# Fitting a nanobody to a Paenibacillus acetyltransferase

The surface this nanobody covers on a Paenibacillus acetyltransferase comprises a helix, nearby strands and flanking loops, with hydrophobic side chains lying among charged ones.

Target sequence: MSEVSVRIIERHELPNLLQLYRHLHEQDPELEHNEYLAGLWDEMMQDDYINILVVELDGELVATCVLNILKNLTRNARPYALIENVVTHKDYRRRGLGRKLLNKAIEISQQRNCYKMIAGQNDSKNNSWLQL

Starting nanobody: QVQLVESGGGLVQAGDSLRLSCAASGLTFSDYLMGWFRQAPGREREFVASITPDGSTFYGTDSVKGRFAISRDNAKNTMYLQMNSLKPEDTAVYYCAAQRWGDNSFGKDYWGQGTQVTVSS

Predicted starting complex, target first:
């Protein structure tokens, strides 16, 4: 029986996240686990405007994205959301796990009163596909 | 090779309805966020509506919400835009578009060549 959970990452799960990122950018160097990295992680975990979402399947993190909520003074001061670093473990693709992840991102963006979500690199020529 | 082909445009009177279709090939349709955009002469392309693989829908300006309804039929690899109570300001070329949804950071968007909708008063 497979158990799937879509949730915000926990502080202790940085190593699992970094392993999962190897499926996104194979050419990135491995990060040194040093004071800088620990400090960055602490800052990210305490920032309410950074939501690192994960899919857990049978105890393993198999998909993730970063949902950034960006403060904004236009559009009646509604924030907007930026989705980055979307990756599904290569052995777990085409099972709808990434869709569950992105559906959760939409839910959070709506709860935060965002007027749009941005995903991908075409925003300047096309409006956001996810106007909320 | 990915292809998106729009159809159903035409010349209609204000208050009429039209249904646009977008037939997709060369992609696994159920993996894609599908959308409609439009561009009137001299204006920037604007978002009209989108629909996720799971059927969640999103609409651009308040002026289209309630009049337009996006839908998809994954078995037919086809997305639709039902446009009711058409107004002259809806006159534009309407483009179908597709964006991969879910497994990796987003890749290339795909675009159709557009279908003209003209609404006369």
């Amino acid at each position: 029986m497979s158990e799937v959970s879509v949730r915000i990452i926990e502080r202790h799960e940085l190593p699992n996240l970094l392993q999962l990122y190897r499926h996104l950018h194979e050419q990135d160097p491995e990060l040194e686990h040093n004071e800088y990295l620990a400090g960055l992680w602490d800052e990210m975990m305490q920032d309410d405007y950074i939501n690192i979402l994960v899919v857990e399947l049978d105890g393993e993190l198999v998909a993730t994205c970063v949902l950034n909520i960006l403060k904004n003074l236009t559009r009646n001061a509604r924030p907007y959301a930026l989705i980055e670093n979307v990756v599904t473990h290569k052995d777990y693709r085409r099972r709808g796990l990434g869709r569950k992840l992105l559906n959760k991102a939409i839910e959070i963006s709506q709860q935060r009163n965002c007027y749009k979500m941005i995903a991908g690199q075409n925003d300047s020529k096309n409006n956001s596909w996810l106007q909320l | 090779q990915v292809q998106l082909v729009e159809s159903g445009g035409g010349l209609v009177q204000a208050g009429d309805s039209l249904r646009l279709s977008c037939a997709a090939s060369g992609l696994t349709f159920s993996d894609y966020l599908m959308g409609w955009f439009r561009q009137a002469p001299g204006r920037e392309r604007e978002f009209v509506a989108s629909i996720t693989p799971d059927g969640s829908t999103f609409y651009g300006t308040d002026s289209v919400k309630g009049r337009f309804a996006i839908s998809r039929d994954n078995a037919k690899n086809t997305m639709y835009l039902q446009m009711n109570s058409l107004k002259p300001e809806d006159t534009a070329v309407y483009y179908c578009a597709a964006q991969r949804w879910g497994d990796n950071s987003f890749g290339k968007d795909y675009w159709g060549q557009g279908t003209q909708v003209t609404v006369s008063s």

All structures and binding outcomes here are computed, not measured. Numbering runs sequentially along each chain, without an antibody scheme. Every substitution is made in the binder, on the best design so far: the parent sequence.

## 1. Positions 33 and 102

Could you say whether leucine 33 to glycine, with glycine 102 to serine, is favourable?

Result: No, it is predicted to be very unfavourable. The parent's Leu33, in CDR1, rests against target Trp129 and Leu130, while its CDR3 Gly102 skims the helix. Lost hydrophobic contact or crowding could be responsible, but the variant cannot be placed reliably.

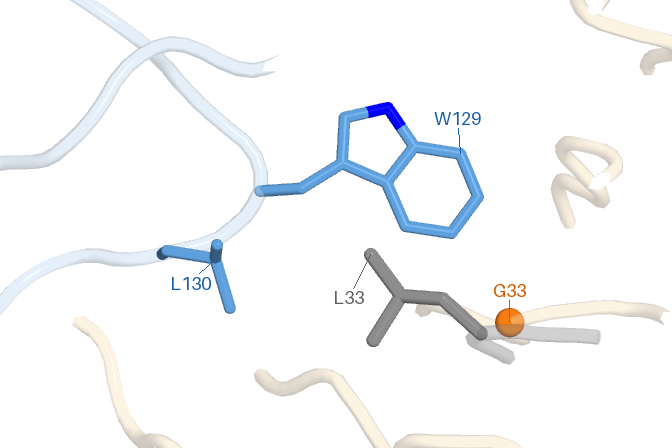
Leucine 33 to glycine, with the old side chain gray, the new residue orange, and target Trp129 and Leu130 blue. Here and below, any dashes link polar atoms that lie close in one sampled model; the text follows the consensus of the predictions, so the two can differ.

## 2. Positions 105 and 109

Hypothetically, would serine 105 to glutamate, with aspartate 109 to lysine, leave this nanobody worse at binding the target, or better?

Result: Far worse, by prediction. These CDR3 residues originally just graze target Val86 and Trp129, respectively. Such light contacts do not explain the loss, and no dependable pose shows where the new charges go.

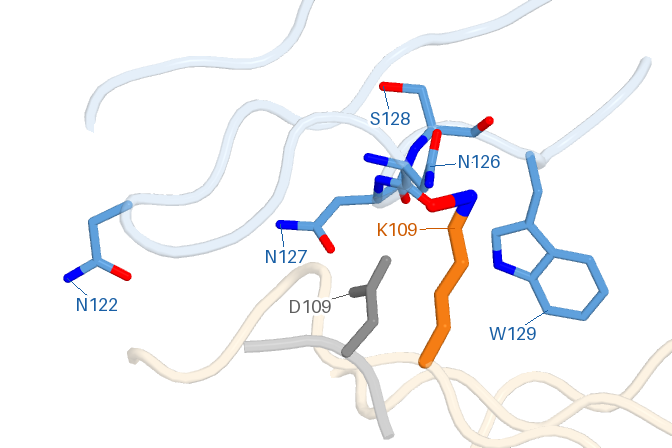
Aspartate 109 to lysine, near target Asn127 and Trp129.

## 3. Positions 30 and 50

With serine 30 to asparagine and serine 50 to alanine, does the variant bind less well?

Result: Yes, much less well in the prediction, which leaves its placement uncertain. The parent's Ser30 backbone hydrogen-bonds to target Arg99, and its Ser50, in CDR2, to the backbone of target Trp129. Alanine lacks the hydroxyl for that second bond, a plausible cost.

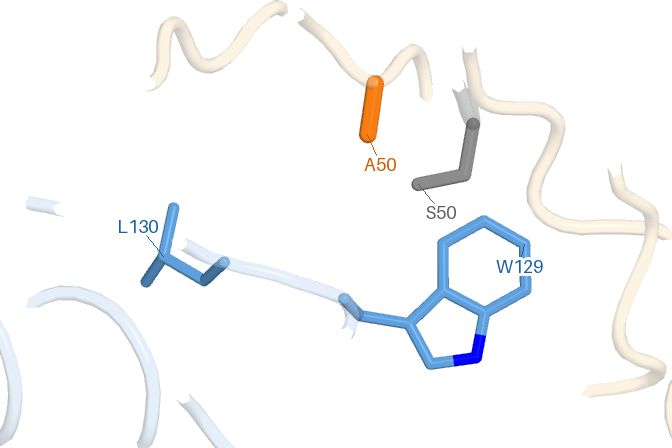
Serine 50 to alanine, beside target Trp129 and Leu130.

## 4. Positions 35 and 97

Given glycine 35 to leucine and alanine 97 to glycine, would you call the binder stronger or weaker?

Result: Predicted to be far weaker, without a trustworthy pose. In the parent, Gly35 brushes target Trp129 and Ala97 lies against it. Redistributing bulk probably spoils the space that ring occupies.

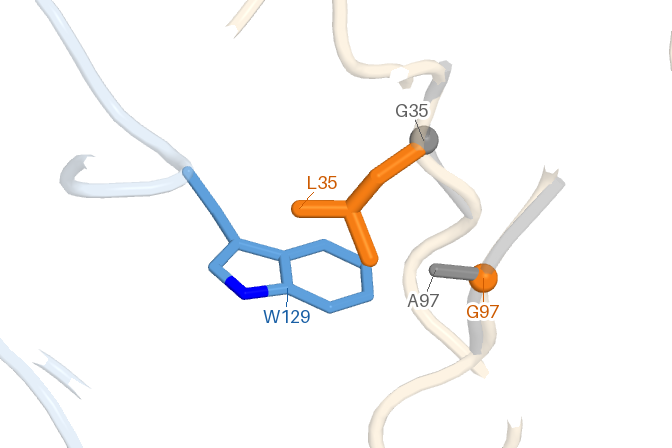
Glycine 35 to leucine and alanine 97 to glycine, overlaid on the parent's pose around target Trp129.

## 5. Positions 56 and 105

Does serine 56 to arginine, with serine 105 to asparagine, strengthen binding?

Result: Yes, predicted binding strengthens. Position 56 in CDR2, previously without a steady partner, hydrogen-bonds to target Asn103. Binder Asn105 meets target Leu24 and bonds to the backbone of Val86, which serine only grazed. Together these gains apparently outweigh a lost salt bridge between binder Asp54 and target Arg99. Both substitutions enter the parent sequence.

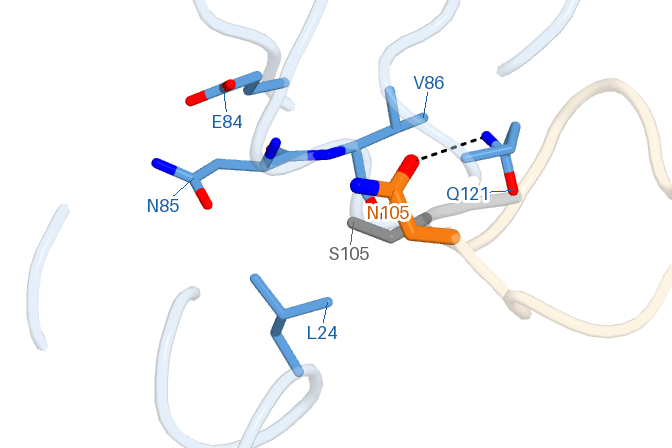
Serine 105 to asparagine, with target Leu24 and Val86.

## 6. Positions 98 and 102

Would one anticipate weaker binding from alanine 98 to phenylalanine with glycine 102 to leucine?

Result: Yes, weaker binding is predicted. Position 98 still scarcely reaches target Trp129, while binder Leu102 loses glycine's light contacts with the helix. Binder Arg56 and Asn105 also give up hydrogen bonding, suggesting that the added bulk unsettles the loops.

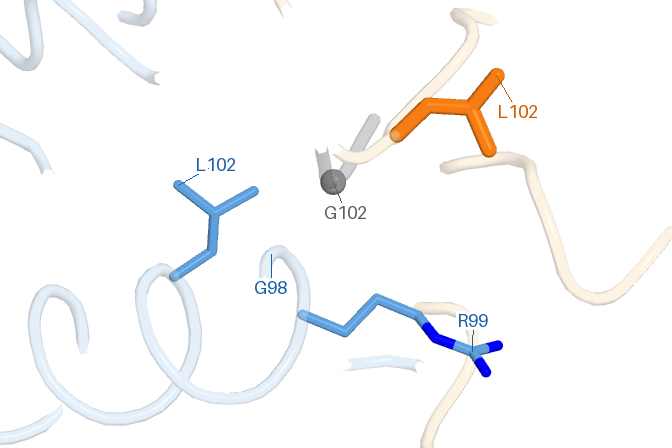
Glycine 102 to leucine, with target Gly98, Arg99 and Leu102.

## 7. Positions 58 and 59

Is phenylalanine 58 to glutamine, with tyrosine 59 to histidine, a favourable change?

Result: No, it is computed to be unfavourable. In CDR2, Phe58 covers target Ile106, Leu130 and Leu132; glutamine reaches Leu130 and Gln131 instead. Position 59 remains marginal, so poorer hydrophobic coverage is the likelier cause.

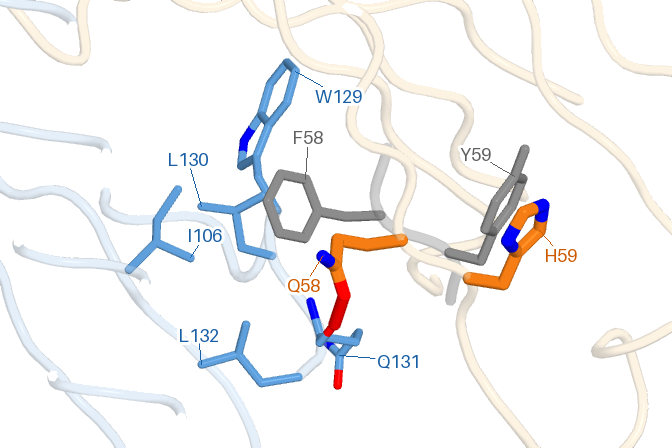
Phenylalanine 58 to glutamine and tyrosine 59 to histidine, with target Ile106, Leu130, Gln131 and Leu132.

## 8. Positions 56 and 101

Hypothetically, would arginine 56 to glutamine, with tryptophan 101 to phenylalanine, make this a worse binder or a better one?

Result: Better, as modelled. In CDR3, Phe101 keeps tryptophan's contacts with target Leu102 and Ile106, exchanging Leu130 for Arg99 and Asn103. Binder Gln56 loses arginine's bond to target Asn103, but binder Asp54 regains its salt bridge. The smaller ring may suit the helix, although neither substitution is tested alone. Both are carried forward.

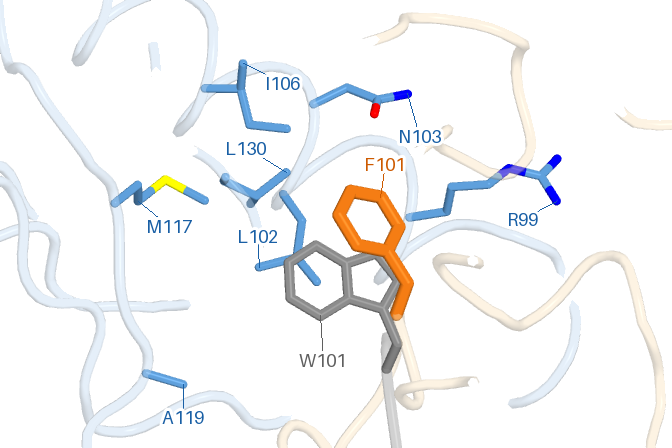
Tryptophan 101 to phenylalanine, with target Arg99, Leu102, Asn103 and Ile106.

## 9. Positions 99 and 109

With glutamine 99 to leucine and aspartate 109 to glutamate, does the variant bind less well than the parent sequence?

Result: Yes, it is predicted to bind less well. CDR3 position 99 stays against target Trp129, but position 109 trades a hydrogen bond to target Ser124 for contact with Lys125. Binder Phe101 leaves target Arg99 and Ile106, and binder Asp103 loses its bond to target Thr88, suggesting a loop rearrangement.

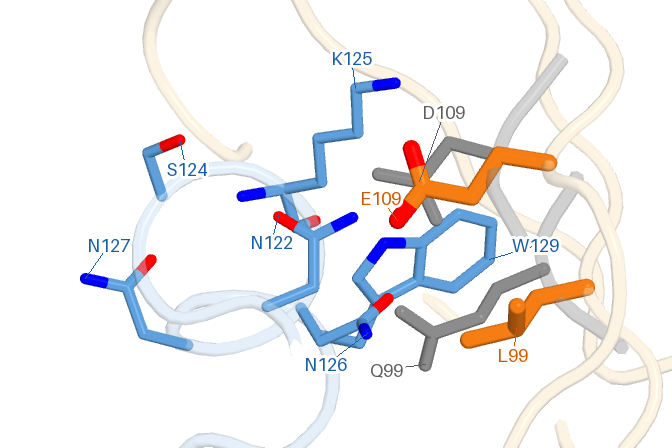
Glutamine 99 to leucine and aspartate 109 to glutamate, with target Ser124, Lys125 and Trp129.

## 10. Positions 56 and 106

Would glutamine 56 to arginine, with phenylalanine 106 to proline, give a stronger or weaker binder?

Result: Much weaker, by prediction. In CDR3, Phe106 nestles among target Ile83, Val86, Leu102 and Ala119, whereas proline makes no lasting contact. Binder Arg56 gains a salt bridge to target Glu107 as binder Asp54 loses its own. Uncovering the hydrophobic patch probably contributes to the decline.

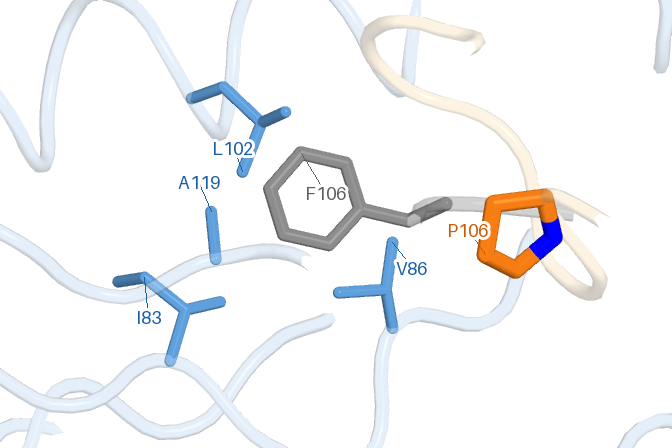
Phenylalanine 106 to proline, with target Ile83, Val86, Leu102 and Ala119.

## 11. Positions 28 and 106

Does threonine 28 to isoleucine, with phenylalanine 106 to proline, strengthen binding?

Result: No, predicted binding weakens. In CDR1, Ile28 touches target Arg94 but cannot supply threonine's hydrogen bond. Binder Pro106 again abandons the hydrophobic patch, this time meeting target Gln121. Either loss could matter.

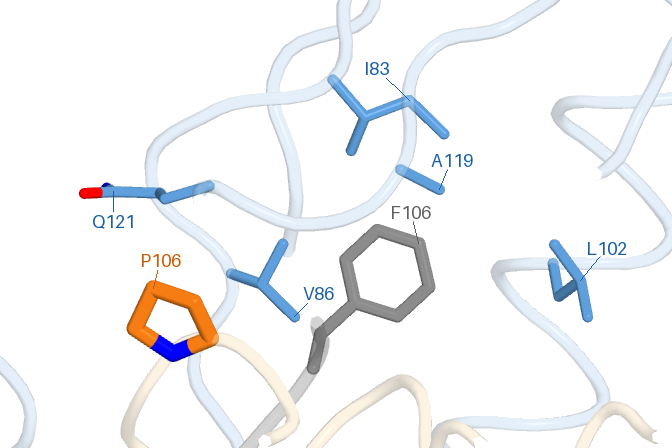
Phenylalanine 106 to proline, with target Ile83, Val86 and Gln121.

## 12. Positions 50 and 104

Should we anticipate weaker binding from serine 50 to leucine with asparagine 104 to aspartate?

Result: Yes, far weaker binding is predicted. In CDR3, Asp104 turns a slight contact with target Arg93 into a salt bridge, but binder Leu50 loses serine's bond to target Trp129. The pose shifts, taking binder Phe58 off target Leu130 and Leu132. As in variant 3, serine's hydroxyl may be missed.

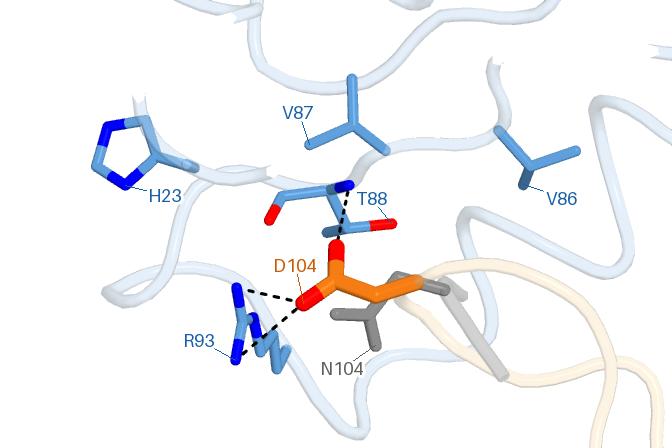
Asparagine 104 to aspartate, with target Thr88 and Arg93.

## 13. Positions 28 and 99

Could you say whether threonine 28 to isoleucine, with glutamine 99 to leucine, is favourable?

Result: No, the prediction is unfavourable. Position 28 loses its hold on target Arg94. Binder Leu99 retains target Trp129, yet binder Phe101 and Asp103 suffer the same losses as in variant 9, so preserving that one contact seems insufficient.

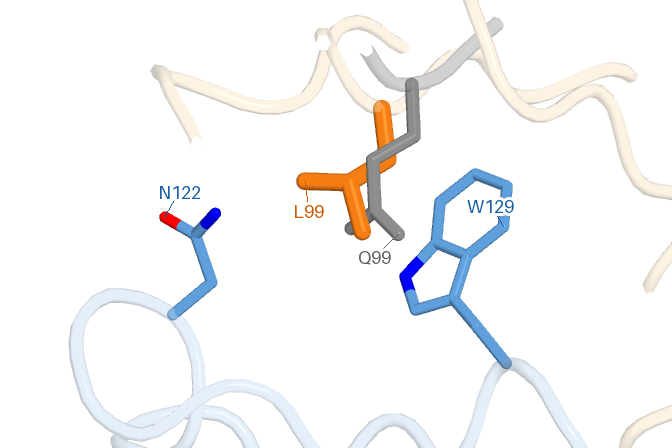
Glutamine 99 to leucine, with target Asn122 and Trp129.

## 14. Positions 99 and 106

With glutamine 99 to leucine and phenylalanine 106 to proline, would the nanobody be worse at binding its target, or better?

Result: Worse, as computed. Binder Leu99 adds contact with target Gly120, while position 106 exchanges the hydrophobic patch for target Gln121. Proline is presumably too small and rigid to replace the aromatic ring.

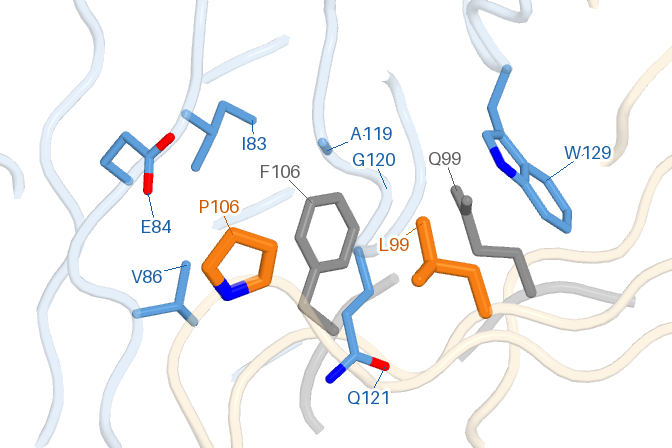
Glutamine 99 to leucine and phenylalanine 106 to proline, with target Ile83, Gly120, Gln121 and Trp129.

## 15. Positions 58 and 98

With phenylalanine 58 to tyrosine and alanine 98 to valine, does the variant bind less well?

Result: Yes, it is predicted to bind far less well. Binder Tyr58 keeps phenylalanine's partners and adds target Gln131, and position 98 still only grazes target Trp129, so local contacts do not explain the drop. Elsewhere, binder Phe101 loses target Ile106 and binder Phe106 loses target Leu102, perhaps reflecting a disturbed CDR3.

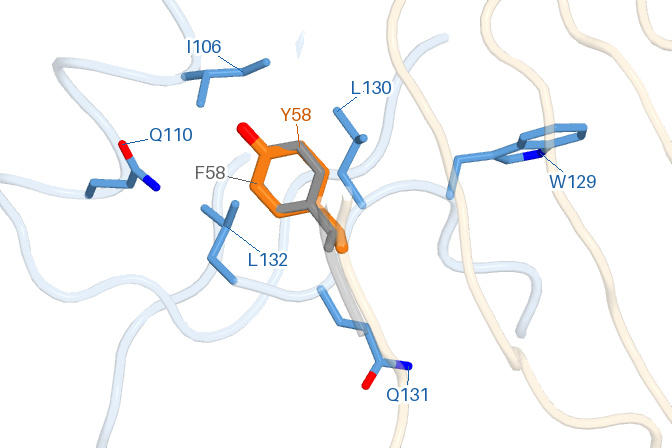
Phenylalanine 58 to tyrosine, with target Ile106, Leu130, Gln131 and Leu132.

## What this target wants

The best design is variant 8, predicted to bind far better than the start. It carries serine 56 to glutamine, tryptophan 101 to phenylalanine and serine 105 to asparagine.

Final nanobody: QVQLVESGGGLVQAGDSLRLSCAASGLTFSDYLMGWFRQAPGREREFVASITPDGQTFYGTDSVKGRFAISRDNAKNTMYLQMNSLKPEDTAVYYCAAQRFGDNNFGKDYWGQGTQVTVSS

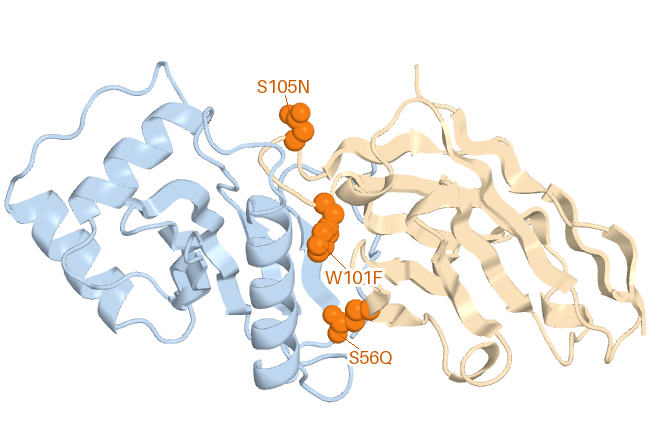
The final complex, with the target pale blue, the binder pale orange and the side chains that differ from the start as orange spheres.

The predictions favour aromatic cover for the target's hydrophobic surfaces: binder Phe58 over target Ile106, Leu130 and Leu132, binder Phe101 along the helix, and binder Phe106 over target Ile83, Val86, Leu102 and Ala119. They also favour enclosing target Trp129 with binder Leu33, Phe37, Phe47, Ala97 and Gln99, while the small, polar binder Ser50 bonds to its backbone.

Around this core, the favoured design supplies polar partners. Binder Thr28 and Asp31 engage target Arg94, binder Asp54 pairs with target Arg99, and binder Asp103 and Asp109 hydrogen-bond to target Thr88 and Ser124, respectively.

Because substitutions come in pairs, individual preferences remain inferences. Still, the predictions argue against adding bulk at binder positions 35, 98 and 102, removing hydrophobic side chains at 33, 58 and 106, or replacing the polar ones at 28, 50 and 99. A new salt bridge at the edge does not appear to repay a disrupted core.